# Substitutions in an antibody Fv against DgcZ

The target is the GGDEF domain of the Escherichia coli diguanylate cyclase DgcZ.

Target sequence, whose residues carry no prefix: LNLYLMLLDIDRFKLVNDTYGHLIGDVVLRTLATYLASWTRDYETVYRYGGEEFIIIVKAANDEEACRAGVRICQLVDNHAITHSEGHINITVTAGVSRAFPEEPLDVVIGRADRAMYEGKQTGRNRCMFIDE

Starting Fv, with heavy (H:) and light (L:) chains each numbered sequentially: VH: QVQLVQSGAEVKKPGSSVKVSCKASGGIFDLTAISWVRQAPGQGLEYLGEVEGYEGETNYNKKFKGRVTITADKSTSTAYMELSSLRSEDTAVYYCARSEDGVNSRSNPMAYWGQGTMVTVSS VL: DVVMTQSPLSLPVTLGQPASISCRSSQSLLWNNADRFINWFQQRPGQSPRRLIYKVSNRASGVPDRFSGSGSGTDFTLKISRVEAEDVGVYYCMQSANLEPTFGQGTKLEIK

The two are predicted to dock like this:
């Protein structure tokens, strides 16, 4: 199996905070982390990378399989409402996927995934993009 | 309940501009996008552009090459579409359509439609 | 530009029989979750369009369960299991996957 890095960012998280408040924004972050952990395999680790970004290390047979895993995660987030004290909120994520080679510095791999994710944001969000450059 | 009410029909001369309004009631305006779609007599639907309610970001159909301007006024929950340099082929019914409330309006687009505004361009 | 092509453009149907409308995109929508952004609209004579289906297969509120959507990649289908008189009108598919949504050319459904 090959190693892939998936970088995820919550779409329009500022809007979530401005509409629902920071306490509900924090519930969103914690709940998403729990969902991502439950939707990934035990050997696939979910990391909180920044305020609203997550990294998932994925093992897949090839690039197409890794991309399908990213698409599946985006779809699961889109279809699973997050419950909070006053109701439910639906969010989406945009993901970028890049292959991780053993000899590459981590920041190079993250950089490729970040460029893929940026493309996804620029083309409509709620999607997964892949770049192998 | 969501309603979209558009301004009334317009008759315009070639070379002029038209501005159509769309007042959205119900829902949360910040969580929506208002799209504009036109339909020439006997023809299909054609997307013009959209504006989202939170920060007023827009997207436009490139075909119109800057002839269309779409804006939103949060304080009145109203979107506007202005089409300039009118030609006879711009004669159409102009619709506004609103997404469901949501963080990403593209997940649930054009859920509610206004009644349409007939714009007739004739000399 | 993503071009959406519908077939047939004219669809005469006997009451109570099924109907199927095809919509094909000029580009694969699969790789960036884009094939999830297929929508279907109904426009009855003299009326504004009404959304029937979003995200390929989700029925909008108030839409009868005889309407269903399916598909992936480049090929998408709207089915009506048993056509009723009120189903007369023009049906449009639309992709909203990229920043410029595009409509199919429409399929006119008539009772024969």
């Amino acid at each position: 199996l090959n190693l892939y890095l998936m970088l995820l960012d919550i779409d329009r998280f500022k809007l979530v905070n401005d509409t629902y408040g920071h306490l509900i924004g924090d519930v969103v972050l914690r709940t998403l982390a729990t969902y991502l952990a439950s939707w990934t395999r035990d050997y696939e680790t979910v990391y909180r990378y920044g305020g609203e970004e997550f990294i998932i290390i994925v093992k897949a047979a090839n690039d197409e399989e890794a991309c399908r895993a990213g698409v599946r995660i985006c779809q699961l987030v889109d279809n699973h409402a997050i419950t909070h004290s006053e109701g439910h909120i639906n969010i989406t994520v945009t993901a970028g996927v890049s292959r991780a080679f053993p000899e590459e510095p981590l920041d190079v791999v993250i950089g490729r995934a970040d460029r893929a994710m940026y493309e996804g944001k620029q083309t409509g969000r709620n999607r997964c993009m892949f770049i192998d450059e | 309940q969501v309603q979209l009410v558009q301004s009334g029909a317009e008759v315009k001369k070639p070379g002029s501009s038209v501005k159509v309004s769309c007042k959205a009631s119900g829902g949360i305006f910040d969580l929506t996008a208002i799209s504009w779609v036109r339909q020439a007599p006997g023809q299909g639907l054609e997307y013009l552009g959209e504006v989202e309610g939170y920060e007023g970001e827009t997207n436009y159909n490139k075909k119109f090459k800057g002839r269309v301007t779409i804006t939103a006024d949060k304080s009145t929950s109203t979107a506007y579409m202005e089409l300039s340099s009118l030609r006879s082929e711009d004669t159409a019914v102009y619709y506004c359509a609103r997404s469901e409330d949501g963080v990403n309006s593209r997940s649930n687009p054009m859920a509610y439609w206004g009644q349409g505004t007939m714009v007739t361009v004739s000399s | 530009d993503v071009v959406m092509t519908q077939s047939p453009l004219s669809l005469p149907v006997t009451l109570g029989q099924p109907a199927s409308i095809s919509c094909r995109s000029s580009q694969s929508l699969l790789w960036n979750n884009a094939d999830r952004f297929i929508n279907w609209f109904q426009q009855r004579p003299g009326q504004s369009p009404r959304r029937l289906i979003y995200k390929v297969s989700n029925r909008a509120s108030g839409v009868p369960d005889r309407f269903s959507g399916s598909g992936s990649g480049t090929d998408f289908t709207l089915k009506i299991s048993r056509v009723e008189a009120e189903d007369v009108g023009v049906y449009y598919c639309m992709q909203s996957a990229n920043l410029e949504p595009t409509f199919g050319q429409g399929t006119k459904l008539e009772i024969k």

All structures and binding outcomes here are computed, and none has been tested by experiment.

1. The first variant combines H:G53→A, H:D101→P and L:W31→Y. Neither heavy-chain residue holds a steady target contact, while L:W31 in CDR-L1 rests against E64 and C67. The predicted binding verdict is strongly unfavorable, and the starting design remains the current lead. No reliable pose emerges, so contacts cannot explain the loss. Removing a glycine or adding a proline can restrict a loop's shape, but no substitution is isolated here.

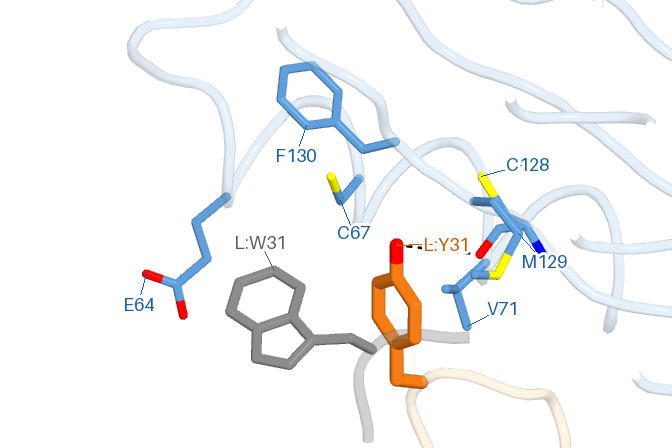
L:W31→Y near E64, C67 and M129, with the old side chain gray, the new one orange and target residues blue. The close-ups each come from a single predicted structure, whose polar contacts are dashed; the description keeps to bonds found in a majority of the models.

2. Next come H:T32→I, L:W31→Y and L:N32→S. H:T32 has no steady partner, L:W31 lies against E64 and C67, and L:N32 against M129. Versus the current lead, this variant is predicted to be the stronger binder, and all three substitutions carry forward. L:Y31 only grazes R127 and M129, L:S32 brushes V71 and C128, and H:I32 stays unengaged, so these contacts do not explain the gain. The result does suggest that L:W31→Y alone is not what undermines variant 1.

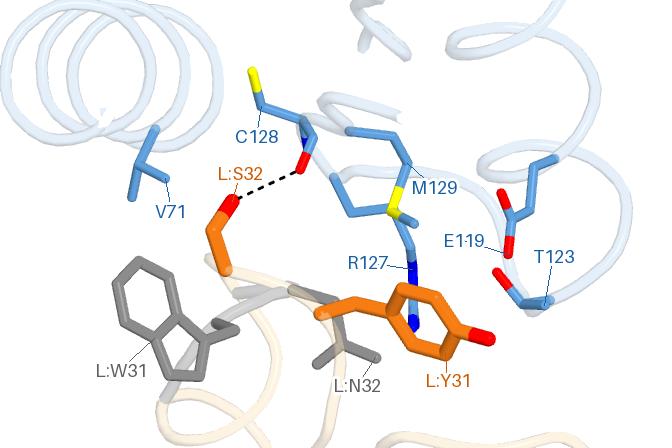
L:W31→Y and L:N32→S near V71, R127, C128 and M129, with the old binder overlaid on the new pose.

3. H:I28→R replaces a CDR-H1 residue that just reaches T19. The prediction shows essentially no change from the current lead, which stays. The arginine hydrogen-bonds to the T19 backbone, while H:L31 loses L15 and the contacts around R12 rearrange. These gains and losses may cancel.

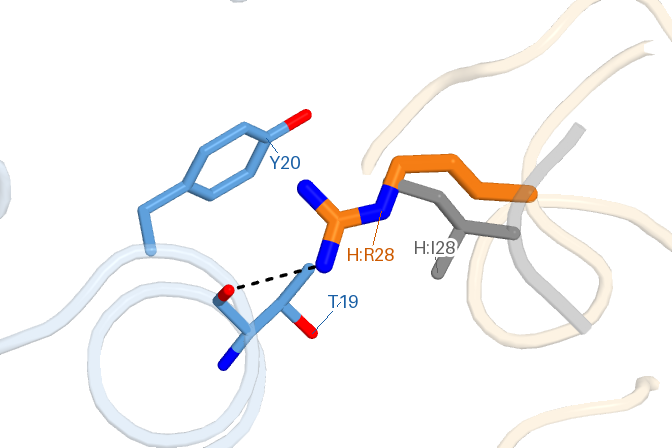
H:I28→R beside T19 and Y20.

4. H:I32→Y and H:A33→T alter CDR-H1 residues without steady contacts, and L:R36→N replaces a CDR-L1 arginine lying against Q75. The computed verdict is neutral, and none is kept. The heavy-chain positions remain unengaged, and L:N36 hydrogen-bonds to D78. That bond may offset the lost packing, although contacts also shift around H:Y54 and H:V103.

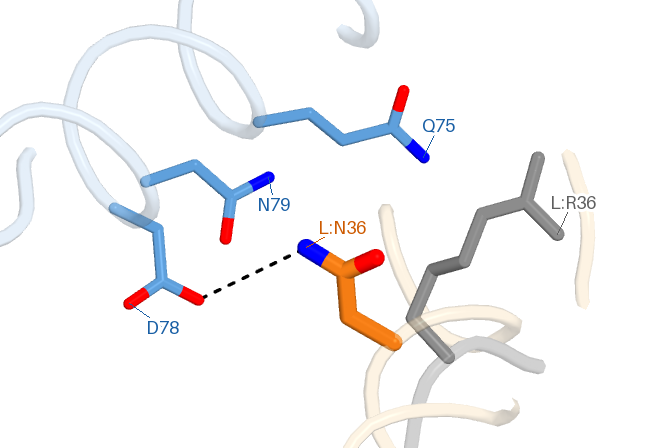
L:R36→N with Q75, D78 and N79.

5. This variant carries H:D101→P, L:S32→T and L:D35→S. Of the old residues, only L:S32 reaches the target, lightly, at V71 and C128. It is modeled as about as good a binder as the current lead, which is retained. L:T32 skims R127, C128 and M129, and the other two still lack steady partners. Proline appears tolerable at H:101, which casts suspicion on H:G53→A in variant 1 without proving it responsible.

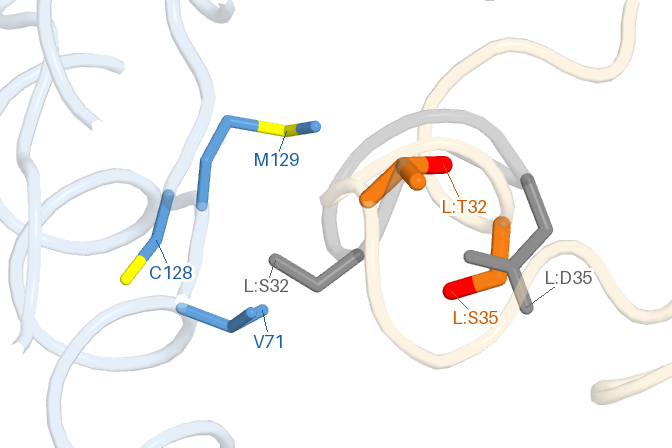
L:S32→T and L:D35→S with V71, C128 and M129.

6. H:V103→R changes a CDR-H3 valine that nestles against L15 and I91 and hydrogen-bonds to R12 through its backbone. The prediction is a large regression from the current lead, and valine stays. The complex has no dependable pose. A likely reason is that a long, charged side chain suits neither this hydrophobic patch nor the neighboring positive charge of R12.

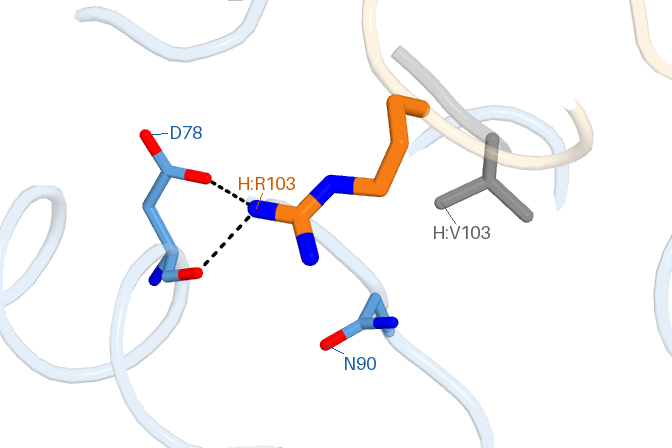
H:V103→R with D78 and N90, the old binder overlaid on the new pose.

7. L:R36→N now appears alone, removing the arginine that leans on Q75. The predicted verdict is unfavorable, so it is dropped. The asparagine scarcely reaches Q75, and hydrogen bonds from L:N33 to the N126 backbone and from the H:V103 backbone to R12 disappear. Arginine's reach probably helps seat the loop. The D78 bond seen in variant 4 is absent, which may explain the different outcomes.

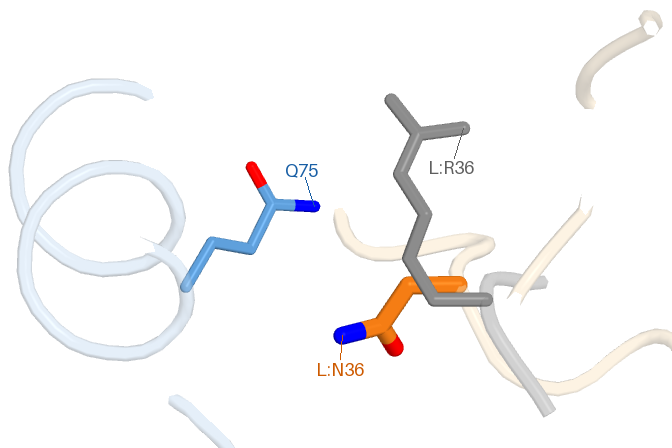
L:R36→N beside Q75.

8. H:E52→D, L:S32→N and L:L99→G come together. H:E52 in CDR-H2 forms a salt bridge with R12, L:S32 brushes V71 and C128, and L:L99 in CDR-L3 grazes Q122 and G124. Versus the current lead, this is expected to be a far weaker binder, and it is set aside. H:D52 keeps the bridge and L:N32 meets R127, but L:G99 loses contact. Elsewhere, H:Y54 loses its K14 bond and D18 packing, and H:L31 leaves L15. The shorter acid might pull the heavy chain out of position on that helix, or glycine might loosen CDR-L3; this variant cannot separate the two.

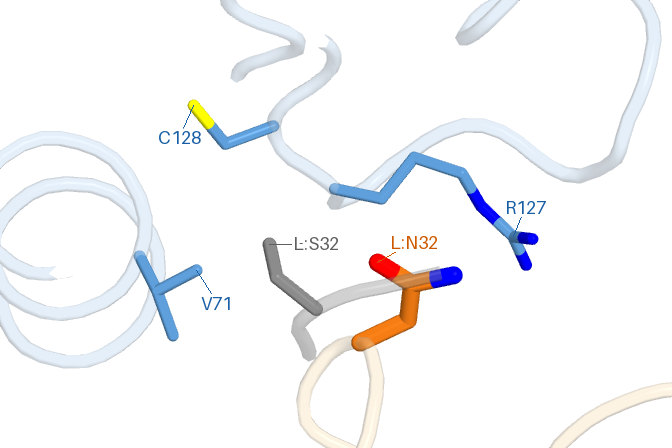
L:S32→N with V71, R127 and C128.

9. The substitutions are L:S32→N, L:D35→Y and L:L99→I. L:D35 has no steady partner, while L:S32 lightly touches V71 and C128, and L:L99 does the same at Q122 and G124. The computed result is no real change, so the current lead stands. L:Y35 lies against C74, Q75, D78 and N126 and hydrogen-bonds to the backbone of C74 and Q75; the other two remain marginal. Meanwhile L:N33 loses its bond to the N126 backbone and H:V103 leaves I91, perhaps offsetting the tyrosine's contribution.

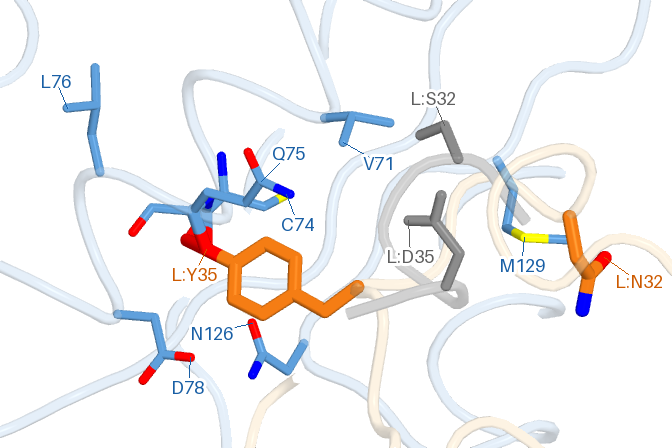
L:D35→Y and L:S32→N near C74, Q75, D78 and M129, with the old binder overlaid on the new pose.

10. CDR-H3 receives H:V103→M, H:N104→Y and H:S107→T. The valine contacts R12, L15 and I91, H:N104 hydrogen-bonds to T92, and H:S107 to N126. The modeled verdict is strongly unfavorable, and none carries forward. H:M103 sits against L15, V16 and Y20, without the R12 bond. H:Y104 trades the T92 bond for packing and for bonds to the backbone of G124 and R125, while H:T107 retains the N126 bond. The added bulk plausibly displaces a closely fitted loop, though no single substitution can be blamed.

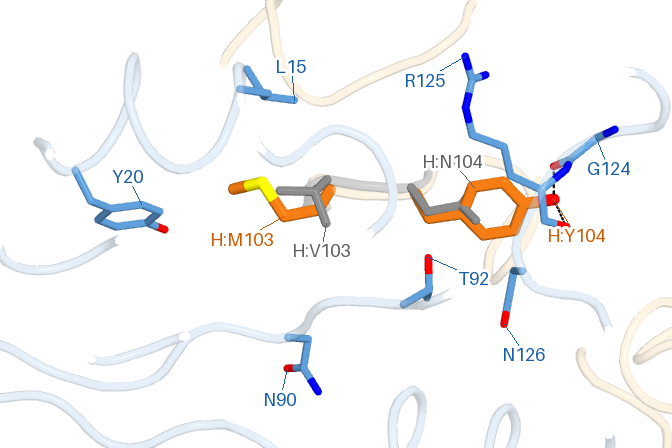
H:V103→M and H:N104→Y among L15, Y20, T92, G124 and R125.

11. Here H:N108→Y joins L:S32→Y and L:N33→A. H:N108 in CDR-H3 has no steady contact, L:S32 skims V71 and C128, and L:N33 hydrogen-bonds to N126. The variant is predicted to be a slightly stronger binder and becomes the current lead. H:Y108 hydrogen-bonds to D78, L:Y32 covers C128 and M129, and L:A33 meets V71. L:R36 takes over bonding to the N126 backbone. Better coverage of nonpolar surface and the new reach to D78 may both help, but their shares are unknown.

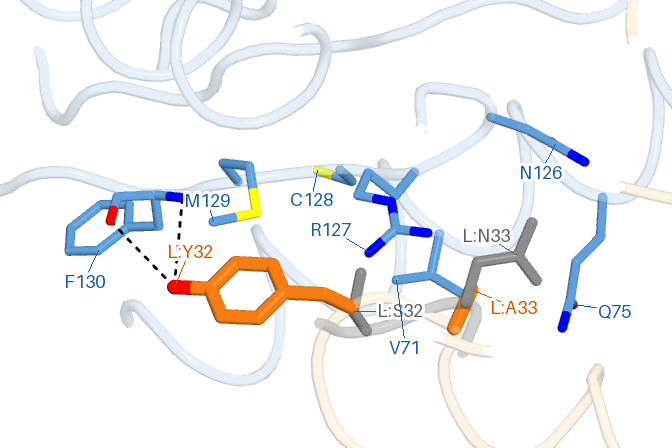
L:N33→A and L:S32→Y with V71, N126, C128 and M129.

12. L:D35→Y is tried alone, again replacing an aspartate with no steady partner. The prediction is about level with the current lead, so the aspartate stays. The tyrosine settles against C74, Q75, N126 and R127, with hydrogen bonds to N126 and the backbone of C74 and Q75. However, L:Y32 loses M129 and L:A33 loses V71. As in variant 9, the loop seems to accommodate the ring by giving up other contacts.

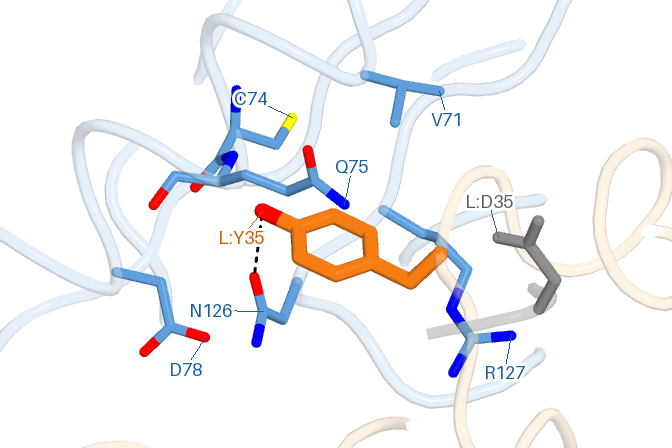
L:D35→Y near C74, Q75, N126 and R127, with the old binder overlaid on the new pose.

13. This variant combines H:Y54→N, L:F37→N and L:L99→K. H:Y54 in CDR-H2 lies along K14, L15 and D18 and hydrogen-bonds to K14 and D18; L:F37 grazes N126, and L:L99 rests on T123. The predicted verdict is strongly unfavorable, leaving the current lead in place. H:N54 only brushes R12 and L15, and L:N37 has no steady contact, although L:K99 keeps T123 and bonds to the Q122 backbone. Losing the tyrosine's grip on the helix is a likely cause, but removing the L:F37 ring could also unsettle CDR-L1.

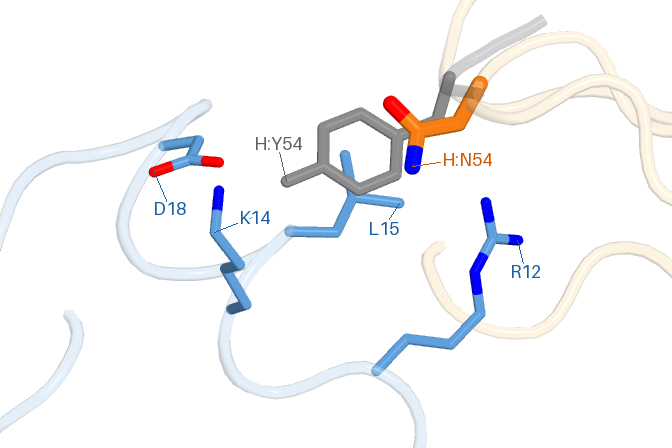
H:Y54→N with R12, K14, L15 and D18.

14. L:K55→Y replaces a CDR-L2 lysine that forms a salt bridge with D78. Versus the current lead, it is predicted to bind slightly more strongly, and it is kept. The tyrosine rests against D78 and hydrogen-bonds to both D78 and N126, while L:Y31 gains packing against M129. A ring that packs while its hydroxyl links neighboring polar groups may be worth a little more than a flexible charge pair.

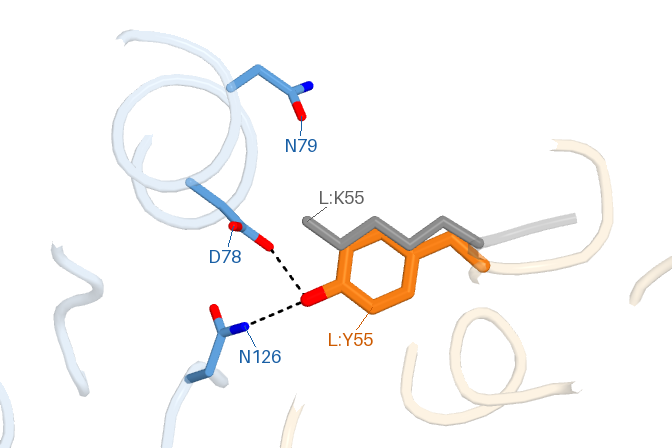
L:K55→Y with D78, N79 and N126.

Variant 14 is the best design overall and is predicted to bind far better than the start. It carries H:T32→I, H:N108→Y, L:W31→Y, L:N32→Y (by way of serine), L:N33→A and L:K55→Y.

Final sequence: VH: QVQLVQSGAEVKKPGSSVKVSCKASGGIFDLIAISWVRQAPGQGLEYLGEVEGYEGETNYNKKFKGRVTITADKSTSTAYMELSSLRSEDTAVYYCARSEDGVNSRSYPMAYWGQGTMVTVSS VL: DVVMTQSPLSLPVTLGQPASISCRSSQSLLYYAADRFINWFQQRPGQSPRRLIYYVSNRASGVPDRFSGSGSGTDFTLKISRVEAEDVGVYYCMQSANLEPTFGQGTKLEIK

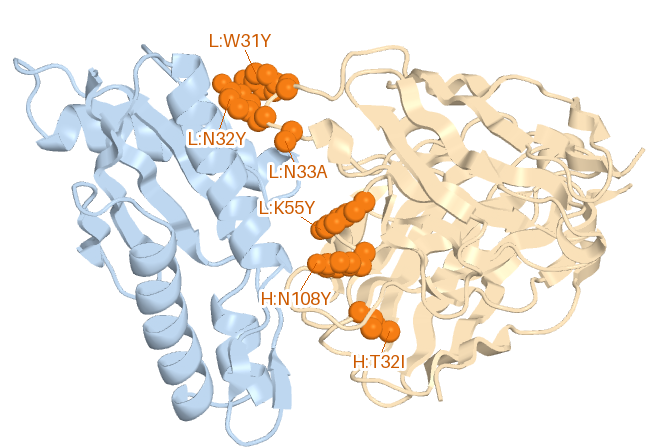
The final complex, with the target pale blue, the binder pale orange and side chains that differ from the start as orange spheres.

On the heavy chain, the predictions favor keeping glutamate at H:52 opposite R12, tyrosine at H:54 against K14, L15 and D18, and a compact hydrophobic valine at H:103. Small polar residues at H:104 and H:107 supply bonds to T92 and N126. Among these positions, only H:103 is tested alone.

Around D78 and N126, they favor tyrosines at L:55 and H:108 and a long arginine at L:36. Along V71, C128 and M129, they favor tyrosines at L:31 and L:32 with alanine at L:33, although these, like H:Y108, arrive in combinations.

They disfavor arginine at H:103, combined enlargement of H:103, H:104 and H:107, and variants that shorten H:52 or H:54. Extra contacts, as with tyrosine at L:35, need not improve predicted binding when existing ones are lost in exchange.